# Fitting a minibinder to an RNA cyclic phosphodiesterase

The surface this binder covers is a patch of strands and loops, with aromatic side chains lying among charged ones. It belongs to the target, RNA 2',3'-cyclic phosphodiesterase from a Clostridiaceae bacterium. Nothing here is measured: all structures and outcomes are computed predictions.

Target sequence: MRLFTAILFNDEVKDKLEKIKNTVRAYAIKGNFTLKNNLHLTLVFLGEVEQCDVDSIVKALDKVEYNKFDMTLNRLGKFSRRDGDILWLGMDKENSDLARLRKLVYRELGKLGFHQDKFTPHITLGRRVVLKEDLDSIQTNEISTRVDRISLMLSERVDNVLTYTEIYSKNLH

Starting binder, 65 residues: MTKEEALEEFAYYARRYAEVKDSNPEEARRLLVILSRLFMEYRRLEGDPYVDWEDLDELLEEVLR

Predicted starting complex, target first:
Amino acid sequence: MRLFTAILFNDEVKDKLEKIKNTVRAYAIKGNFTLKNNLHLTLVFLGEVEQCDVDSIVKALDKVEYNKFDMTLNRLGKFSRRDGDILWLGMDKENSDLARLRKLVYRELGKLGFHQDKFTPHITLGRRVVLKEDLDSIQTNEISTRVDRISLMLSERVDNVLTYTEIYSKNLH
Amino acid sequence: MTKEEALEEFAYYARRYAEVKDSNPEEARRLLVILSRLFMEYRRLEGDPYVDWEDLDELLEEVLR
């Protein structure tokens, strides 16, 4: 099973993310842009997990205890790739609640052997993107959102459409 | 292991996966576990802070072309 842990967004926040994605798309010569329902913030990438190990992951996530918090998304960024860039929305300053939450998730999953990955908080907007202008010239509105749960996500293709399914969630306090 | 060694190992197991993916589901599933671990190791050695499933699939396509 293709698994990762993530923060998901409600429909209002996804609508705001979609508008930012469309603003960036207007400056793109080419790119594959993330479907609205696939917009998320990854906490820990799990890789290929055997189905018999899923219950242990769920139990590890249940040990994570943290309060709800707000975060602000206000910075466009990119990761360079050979075939174009990965464009994302993130934050210009570290959110200490997000960093602490991710550390708790990483710690509990690390006990199961999941302990790779640096953490740069980001929401992927598009892949293989080539812009006709500098990323820094693109102005976007800030987005404020409440983080109230962590999710275990399954990545699969349903009728050749990339689909992320929440198979478990842990509520924050 | 070096990042070049991790990529070479990934390419080797990718070719084995391509050979069996339609004919031996159990071996294919085992190879996918190996591939995902090698992918994460490769990205870690490269210093890349970002890994996801689409990035793995793109690397897989690249090494199999």

The binder meets the target through helix 2, helix 3 and the loop between them. Each variant swaps binder residues in the incumbent, the best design so far, and is compared with it.

## The helices facing the target

Q: A variant combines D52P in the loop with E54L and D55I in helix 3. D52 forms a salt bridge with target R127, D55 bridges to target R81 and R127, and E54 lies against target R127 and L162. Characterise the binding outcome.

A: Greatly impaired binding is predicted, and the starting design stays. The variant cannot be placed reliably on the target. Stripping the acids from around target R127 is a plausible cause, though the proline may also distort the loop.

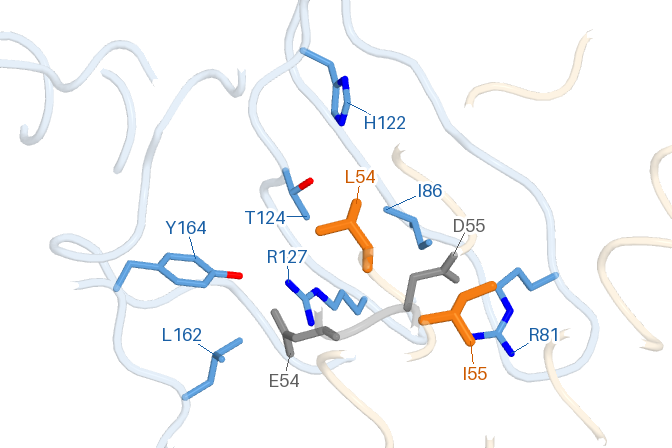
E54L and D55I near target R81, R127 and L162, with old side chains gray, new ones orange and target residues blue. Dashes in these pictures mark polar contacts in a single prediction; the text counts only contacts that most of the models share.

Q: S36 in helix 2 touches target G47 and E48 and hydrogen-bonds to the latter's backbone. W53 in helix 3 nestles among target R2, F4, F45, G47, E48 and S155, hydrogen-bonding to the backbone of target L3. Would S36Y with W53L be expected to raise or lower binding?

A: Lower it greatly, most likely, so neither swap is kept. Y36 touches target F45 and G47, while L53 retains only target R2 and F45. Both hydrogen bonds vanish and binder Y50 shifts. Leucine probably underfills the tryptophan's site, but the bulky tyrosine may share the blame.

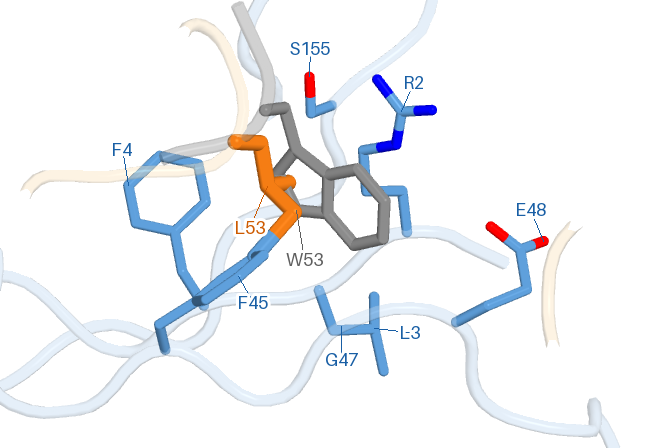
W53L among target R2, L3, F4, F45 and S155.

Q: L32 in helix 2 rests against target E48. Characterise the effect of L32I on binding.

A: Unfavourable: predicted binding suffers, and leucine stays. I32 still meets target E48 and binder R43 gains target R81, but binder S36 and F39 lose their packing against the target's F45 to E48 stretch. Branching next to the backbone may unseat the helix.

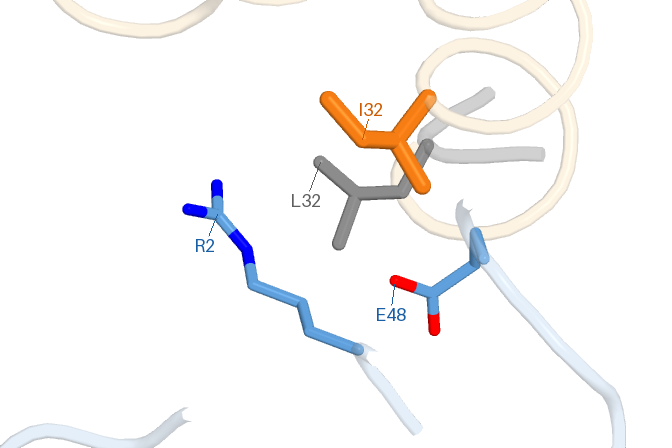
L32I beside target R2 and E48.

Q: E58 in helix 3 forms salt bridges with target R127 and R128. After E58D, does the binder bind more or less avidly?

A: Apparently neither; modelled binding looks unchanged, and the incumbent stands. D58 keeps both bridges, presumably because long, flexible arginines can reach a shorter acid.

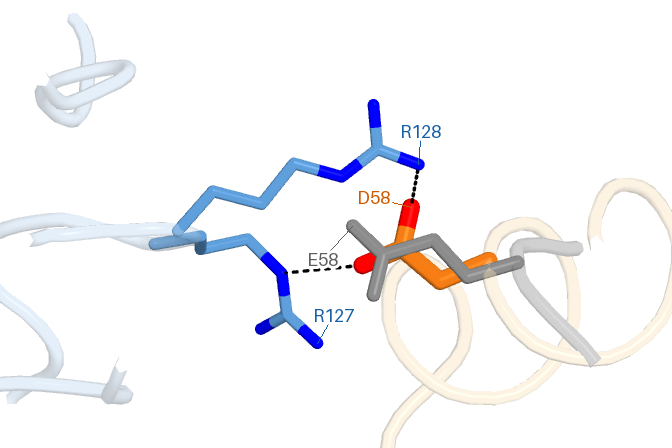
E58D with target R127 and R128.

Q: L56 in helix 3 only grazes target R2. Characterise the binding outcome of L56I.

A: Impaired binding is predicted, and the swap is dropped. I56 reaches target F45, but binder F39 loses that ring and binder D55 loses its bridge to target R81. The new shape seems to gain its contact at the neighbours' expense.

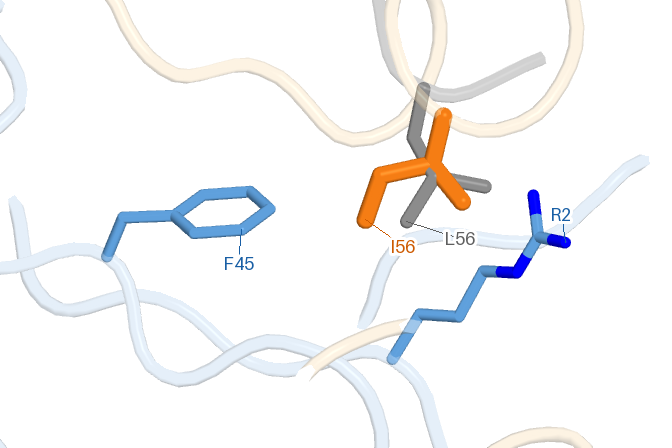
L56I near target R2 and F45.

Q: Binder L32 leans on target E48, and binder W53 occupies its site by target R2 and F45. Loop residue Y50 touches target F79, I86 and H122 and hydrogen-bonds to target T124 and R127. Would L32D, Y50L and W53H together be expected to raise or lower binding?

A: Lower it, most likely; none is kept. D32 puts negative charge beside target E48, and L50 touches only target Q116. H53 hydrogen-bonds to target R2, S155 and Y164 but gives up target L3, F4, G47 and E48. Repulsion and lost aromatic packing may both contribute.

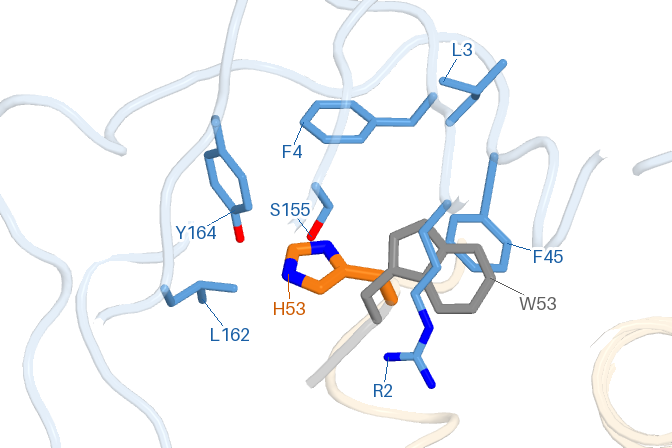
W53H among target R2, F45, S155 and Y164.

## The loop and its flanks

Q: V51 in the loop lies against target F45. Characterise the effect of V51P on binding.

A: Favourable: predicted binding improves, and this variant becomes the incumbent. P51 keeps the contact, while binder Y50 trades target I86 and R127 for target K118, F119 and T120. Proline restricts the backbone and probably holds the loop in a shape suited to that stretch.

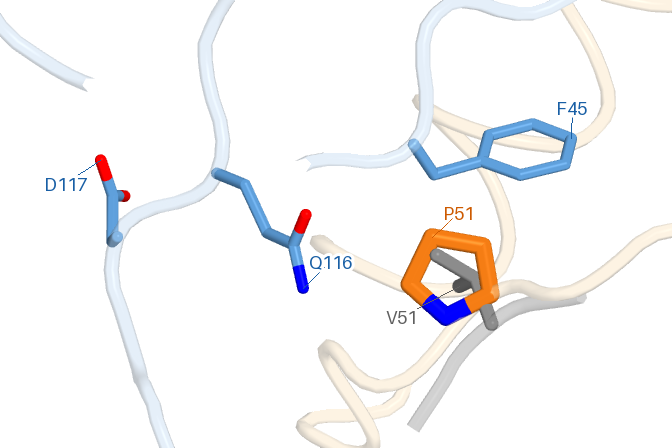
V51P with target F45, Q116 and D117.

Q: S36 in helix 2 sits by target G47 and the backbone of target E48. After S36T, does the binder bind more or less avidly?

A: Apparently neither; predicted binding is about the same, and serine stays. T36 touches only target G47, and binder V33, F39 and E58 each lose a contact. New polar links, including binder D57 to target R157 and binder E62 to target R128, may compensate.

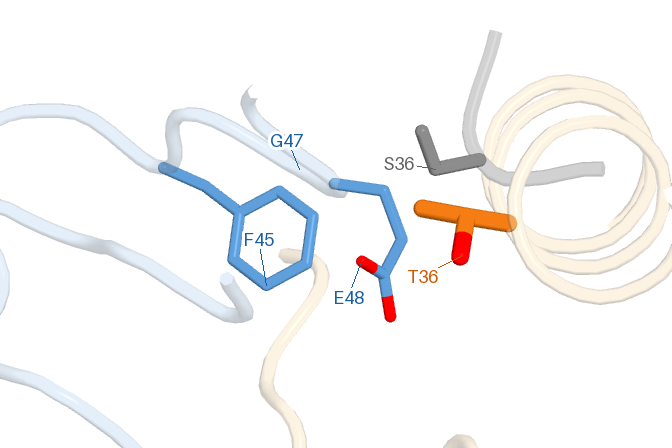
S36T beside target F45, G47 and E48.

Q: In the incumbent, loop residue P49 touches target K118 and hydrogen-bonds through its backbone to target Q116. E54 in helix 3 lies along target R127 and L162. Characterise the binding outcome of P49A with E54D.

A: Impaired binding is predicted, so both are discarded. D54 keeps the same partners and binder D57 gains a bridge to target R157, but A49 lacks the hydrogen bond and binder Y50 loses target F119. A looser loop could be responsible, though the shorter acid cannot be excluded.

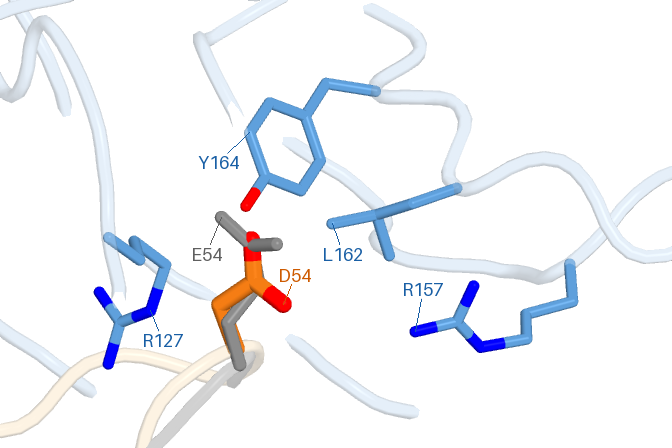
E54D among target R127, R157, L162 and Y164.

Q: R29 in helix 2 has no lasting contact with the target. Would R29E be expected to raise or lower binding?

A: Lower it, most likely, and the incumbent holds. E29 makes no lasting contact either, and distant binder Y50 loses target F119. The contacts offer no clear explanation.

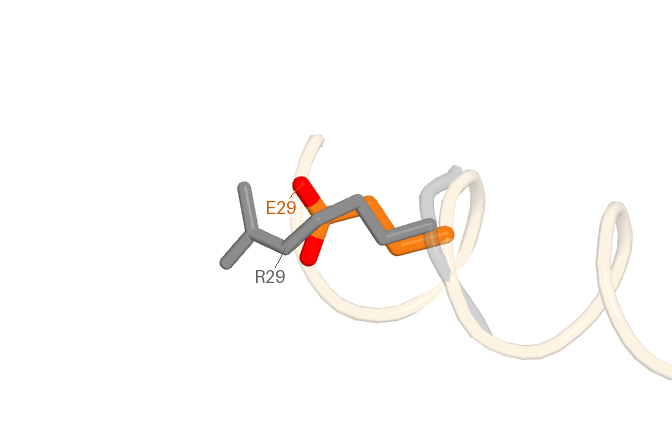
R29E, with no target residue near enough to be drawn.

Q: Binder P49 engages target Q116 and K118. Characterise the effect of P49E alone on binding.

A: Unfavourable: modelled binding suffers, and proline stays. E49 holds on to nothing, despite the nearby target lysine. Proline's compact, rigid ring probably matters more here than a possible charge pair.

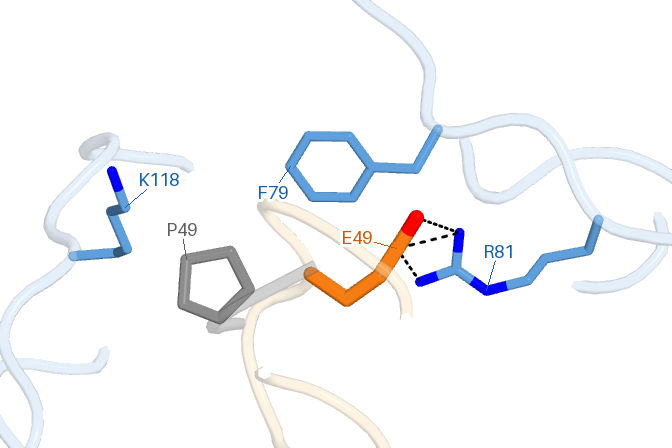
P49E near target F79, R81 and K118.

## The patches around target E48 and R127

Q: V33 in helix 2 touches target E48, and D55 in helix 3 forms a salt bridge with target R127. After V33T and D55S, does the binder bind more or less avidly?

A: Less avidly, the prediction suggests, so neither is retained. T33 only brushes target E48 and E50, and S55 offers target R127 a neutral hydrogen bond in place of a charge pair. Either weakened contact could account for the decline.

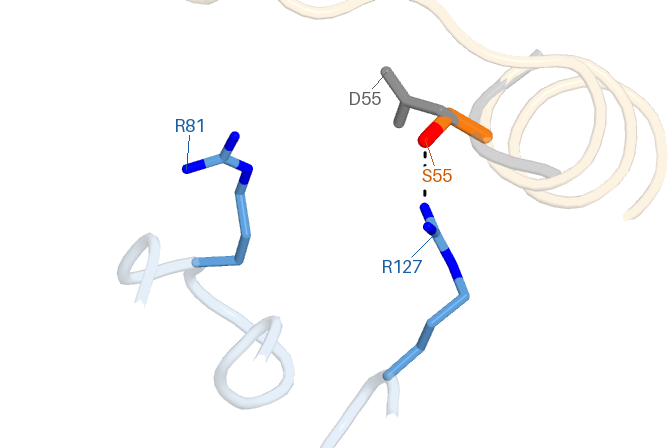
D55S with target R81 and R127.

Q: In helix 2, L32 meets target E48 and R44 skims target D117; in helix 3, E54 lies against target R127 and L162. Characterise the binding outcome of L32I, R44N and E54A together.

A: Greatly impaired binding is predicted, and all are dropped. I32 and N44 keep their predecessors' contacts, but A54 no longer reaches target L162. Binder S36 also loses packing against target E48, and binder W53 against target F4. L32I alone is unfavourable in the starting design, and the other swaps probably add to that cost.

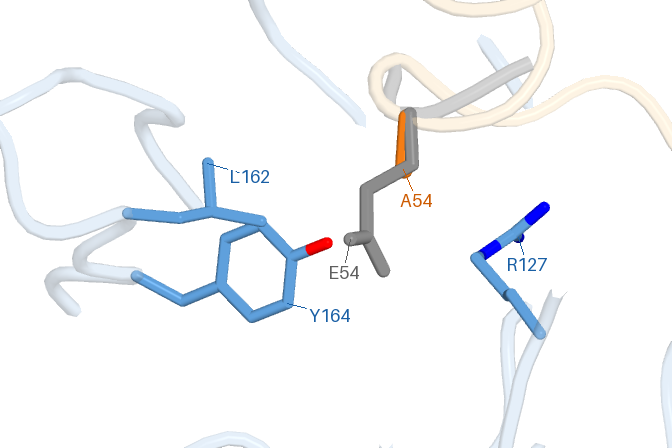
E54A near target R127, L162 and Y164.

Q: F39 in helix 2 rests on target F45, and binder E54 on target R127 and L162. Would F39Y with E54K be expected to raise or lower binding?

A: Lower it, most likely, leaving the incumbent in place. Both new residues keep these contacts, but K54 brings positive charge close to target R157. Repulsion in this arginine-rich patch is a reasonable inference, although the tyrosine's share is unknown.

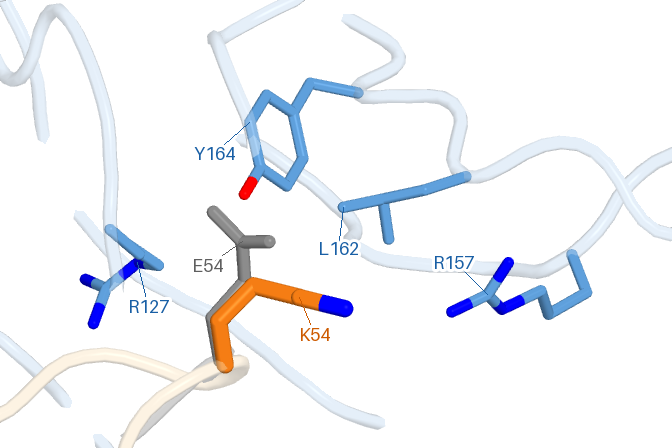
E54K among target R127, R157, L162 and Y164.

## Helix 2 and the loop

Q: Binder L32 touches target E48. Binder Y50 now lies among target F79, K118, F119, T120 and H122, hydrogen-bonding to target T120. Characterise the effect of L32M with Y50H on binding.

A: Favourable: predicted binding improves, and both swaps enter the incumbent. M32 still meets target E48, while H50 keeps target F79, H122 and the T120 hydrogen bond. Some packing is lost, including binder W53 against target F4, so the contacts do not explain the gain. A flexible methionine or a smaller polar ring may simply fit with less strain.

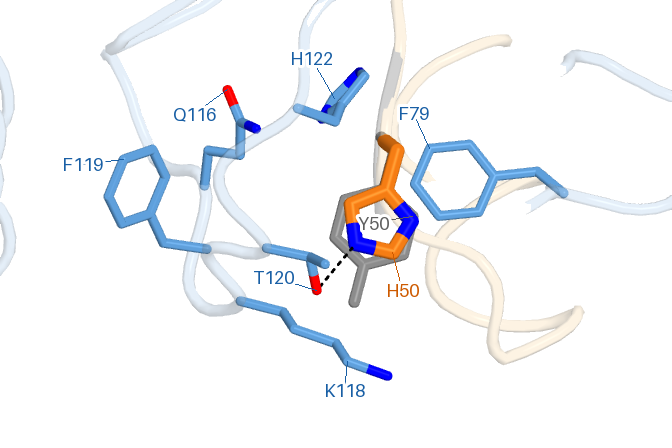
Y50H among target F79, K118, F119, T120 and H122.

Q: In helix 2, R29 now touches target E48 and M40 touches target F45. Binder D48 in the loop meets target F79 and bridges to target R81. After R29E, M40I and D48A, does the binder bind more or less avidly?

A: More avidly, the prediction suggests, and all three carry forward. I40 keeps target F45, A48 merely grazes target K118, and E29 sits against the like-charged target E48. Binder G47 gains a backbone hydrogen bond to target K118, and binder P49 moves onto target F79 and T120. The resettled loop may outweigh the lost bridge, but no swap can be credited separately, especially as R29E alone is unfavourable in an earlier incumbent.

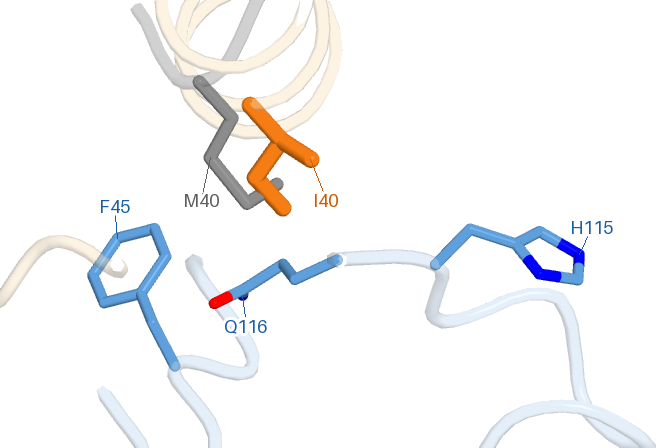
M40I with target F45, H115 and Q116.

Q: In this incumbent, binder S36 touches target G47 and hydrogen-bonds to the backbone of target E48. Characterise the binding outcome of S36T here.

A: Impaired binding is predicted, and serine remains. T36 keeps both interactions, so the contacts give no evident reason. The same swap is neutral in an earlier incumbent, which suggests that room for the extra methyl depends on the surroundings.

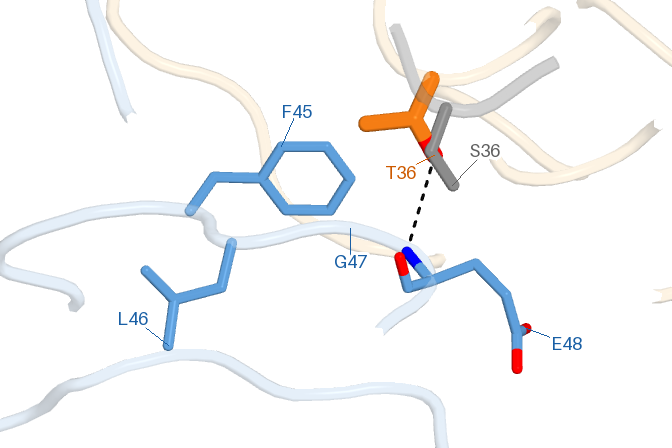
S36T along target F45, L46, G47 and E48.

Q: Binder P49 now rests on target F79 and T120. Would P49Y be expected to raise or lower binding?

A: Lower it, most likely, so proline is retained. Y49 touches target K118, F119 and T120, and its backbone bonds to target Q116. However, binder G47 and H50 lose their hydrogen bonds to target K118, and binder H50 its bond to target T120. As with alanine and glutamate, replacing proline probably disturbs the loop.

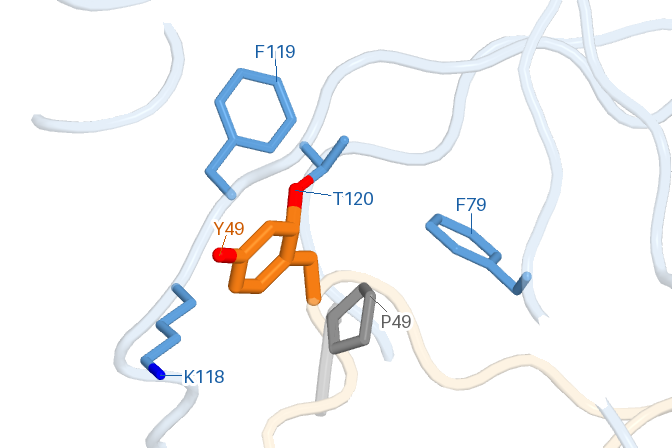
P49Y among target F79, K118, F119 and T120.

Q: N24, in the loop before helix 2, has no persistent target contact. Characterise the effect of N24D on binding.

A: Neutral: predicted binding is essentially unaltered, and the incumbent stands. D24 also stays clear of the target, so its charge presumably matters little.

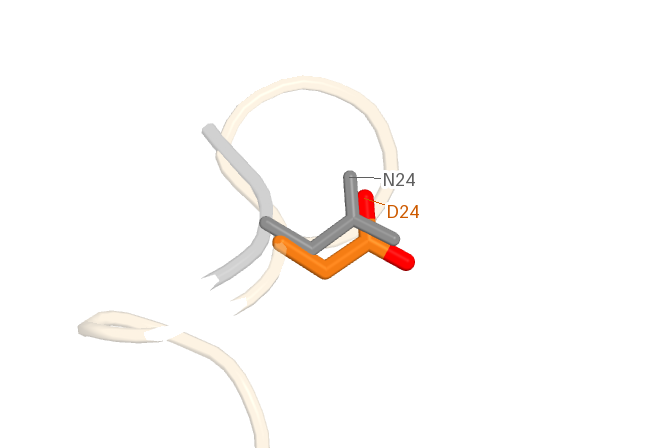
N24D, with no target residue close enough to appear.

## The whole interface

The best design carries R29E, L32M, M40I, D48A, Y50H and V51P. It is predicted to bind far better than the start, with a confidently modelled interface.

Final binder: MTKEEALEEFAYYARRYAEVKDSNPEEAERLMVILSRLFIEYRRLEGAPHPDWEDLDELLEEVLR

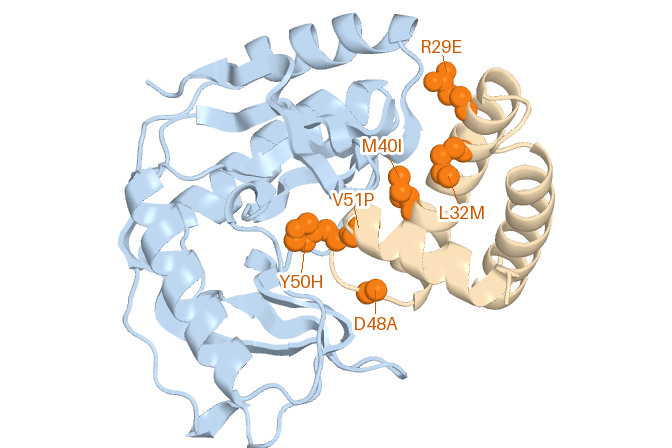
The final complex, with the target pale blue, the binder pale orange and side chains that differ from the start as orange spheres.

The predictions favour a nonpolar cover for target F45, supplied by binder F39, I40, P51 and L56, with W53 beside it bonding to the backbone of target L3. Smaller residues at binder 53 fare worse, though only in combined variants. Facing target G47 and E48, they favour a small serine at binder 36, valine at 33, and methionine or leucine at 32.

In the binder's loop, they favour prolines at 49 and 51 around a ring that can hydrogen-bond at 50. In the final model, H50 bonds to the backbones of target T42, K118 and T120. Along helix 3 and just before it, they favour acids: binder D52, E54, D55 and E58 around target R127, D57 by target R2, and E61 by target R128. Aspartate serves about as well at 58.

They disfavour isoleucine at binder 32 or 56, anything larger than serine at 36, and replacing P49. Variants that remove or reverse the negative charge facing target R127 also fare worse, though each changes several residues at once.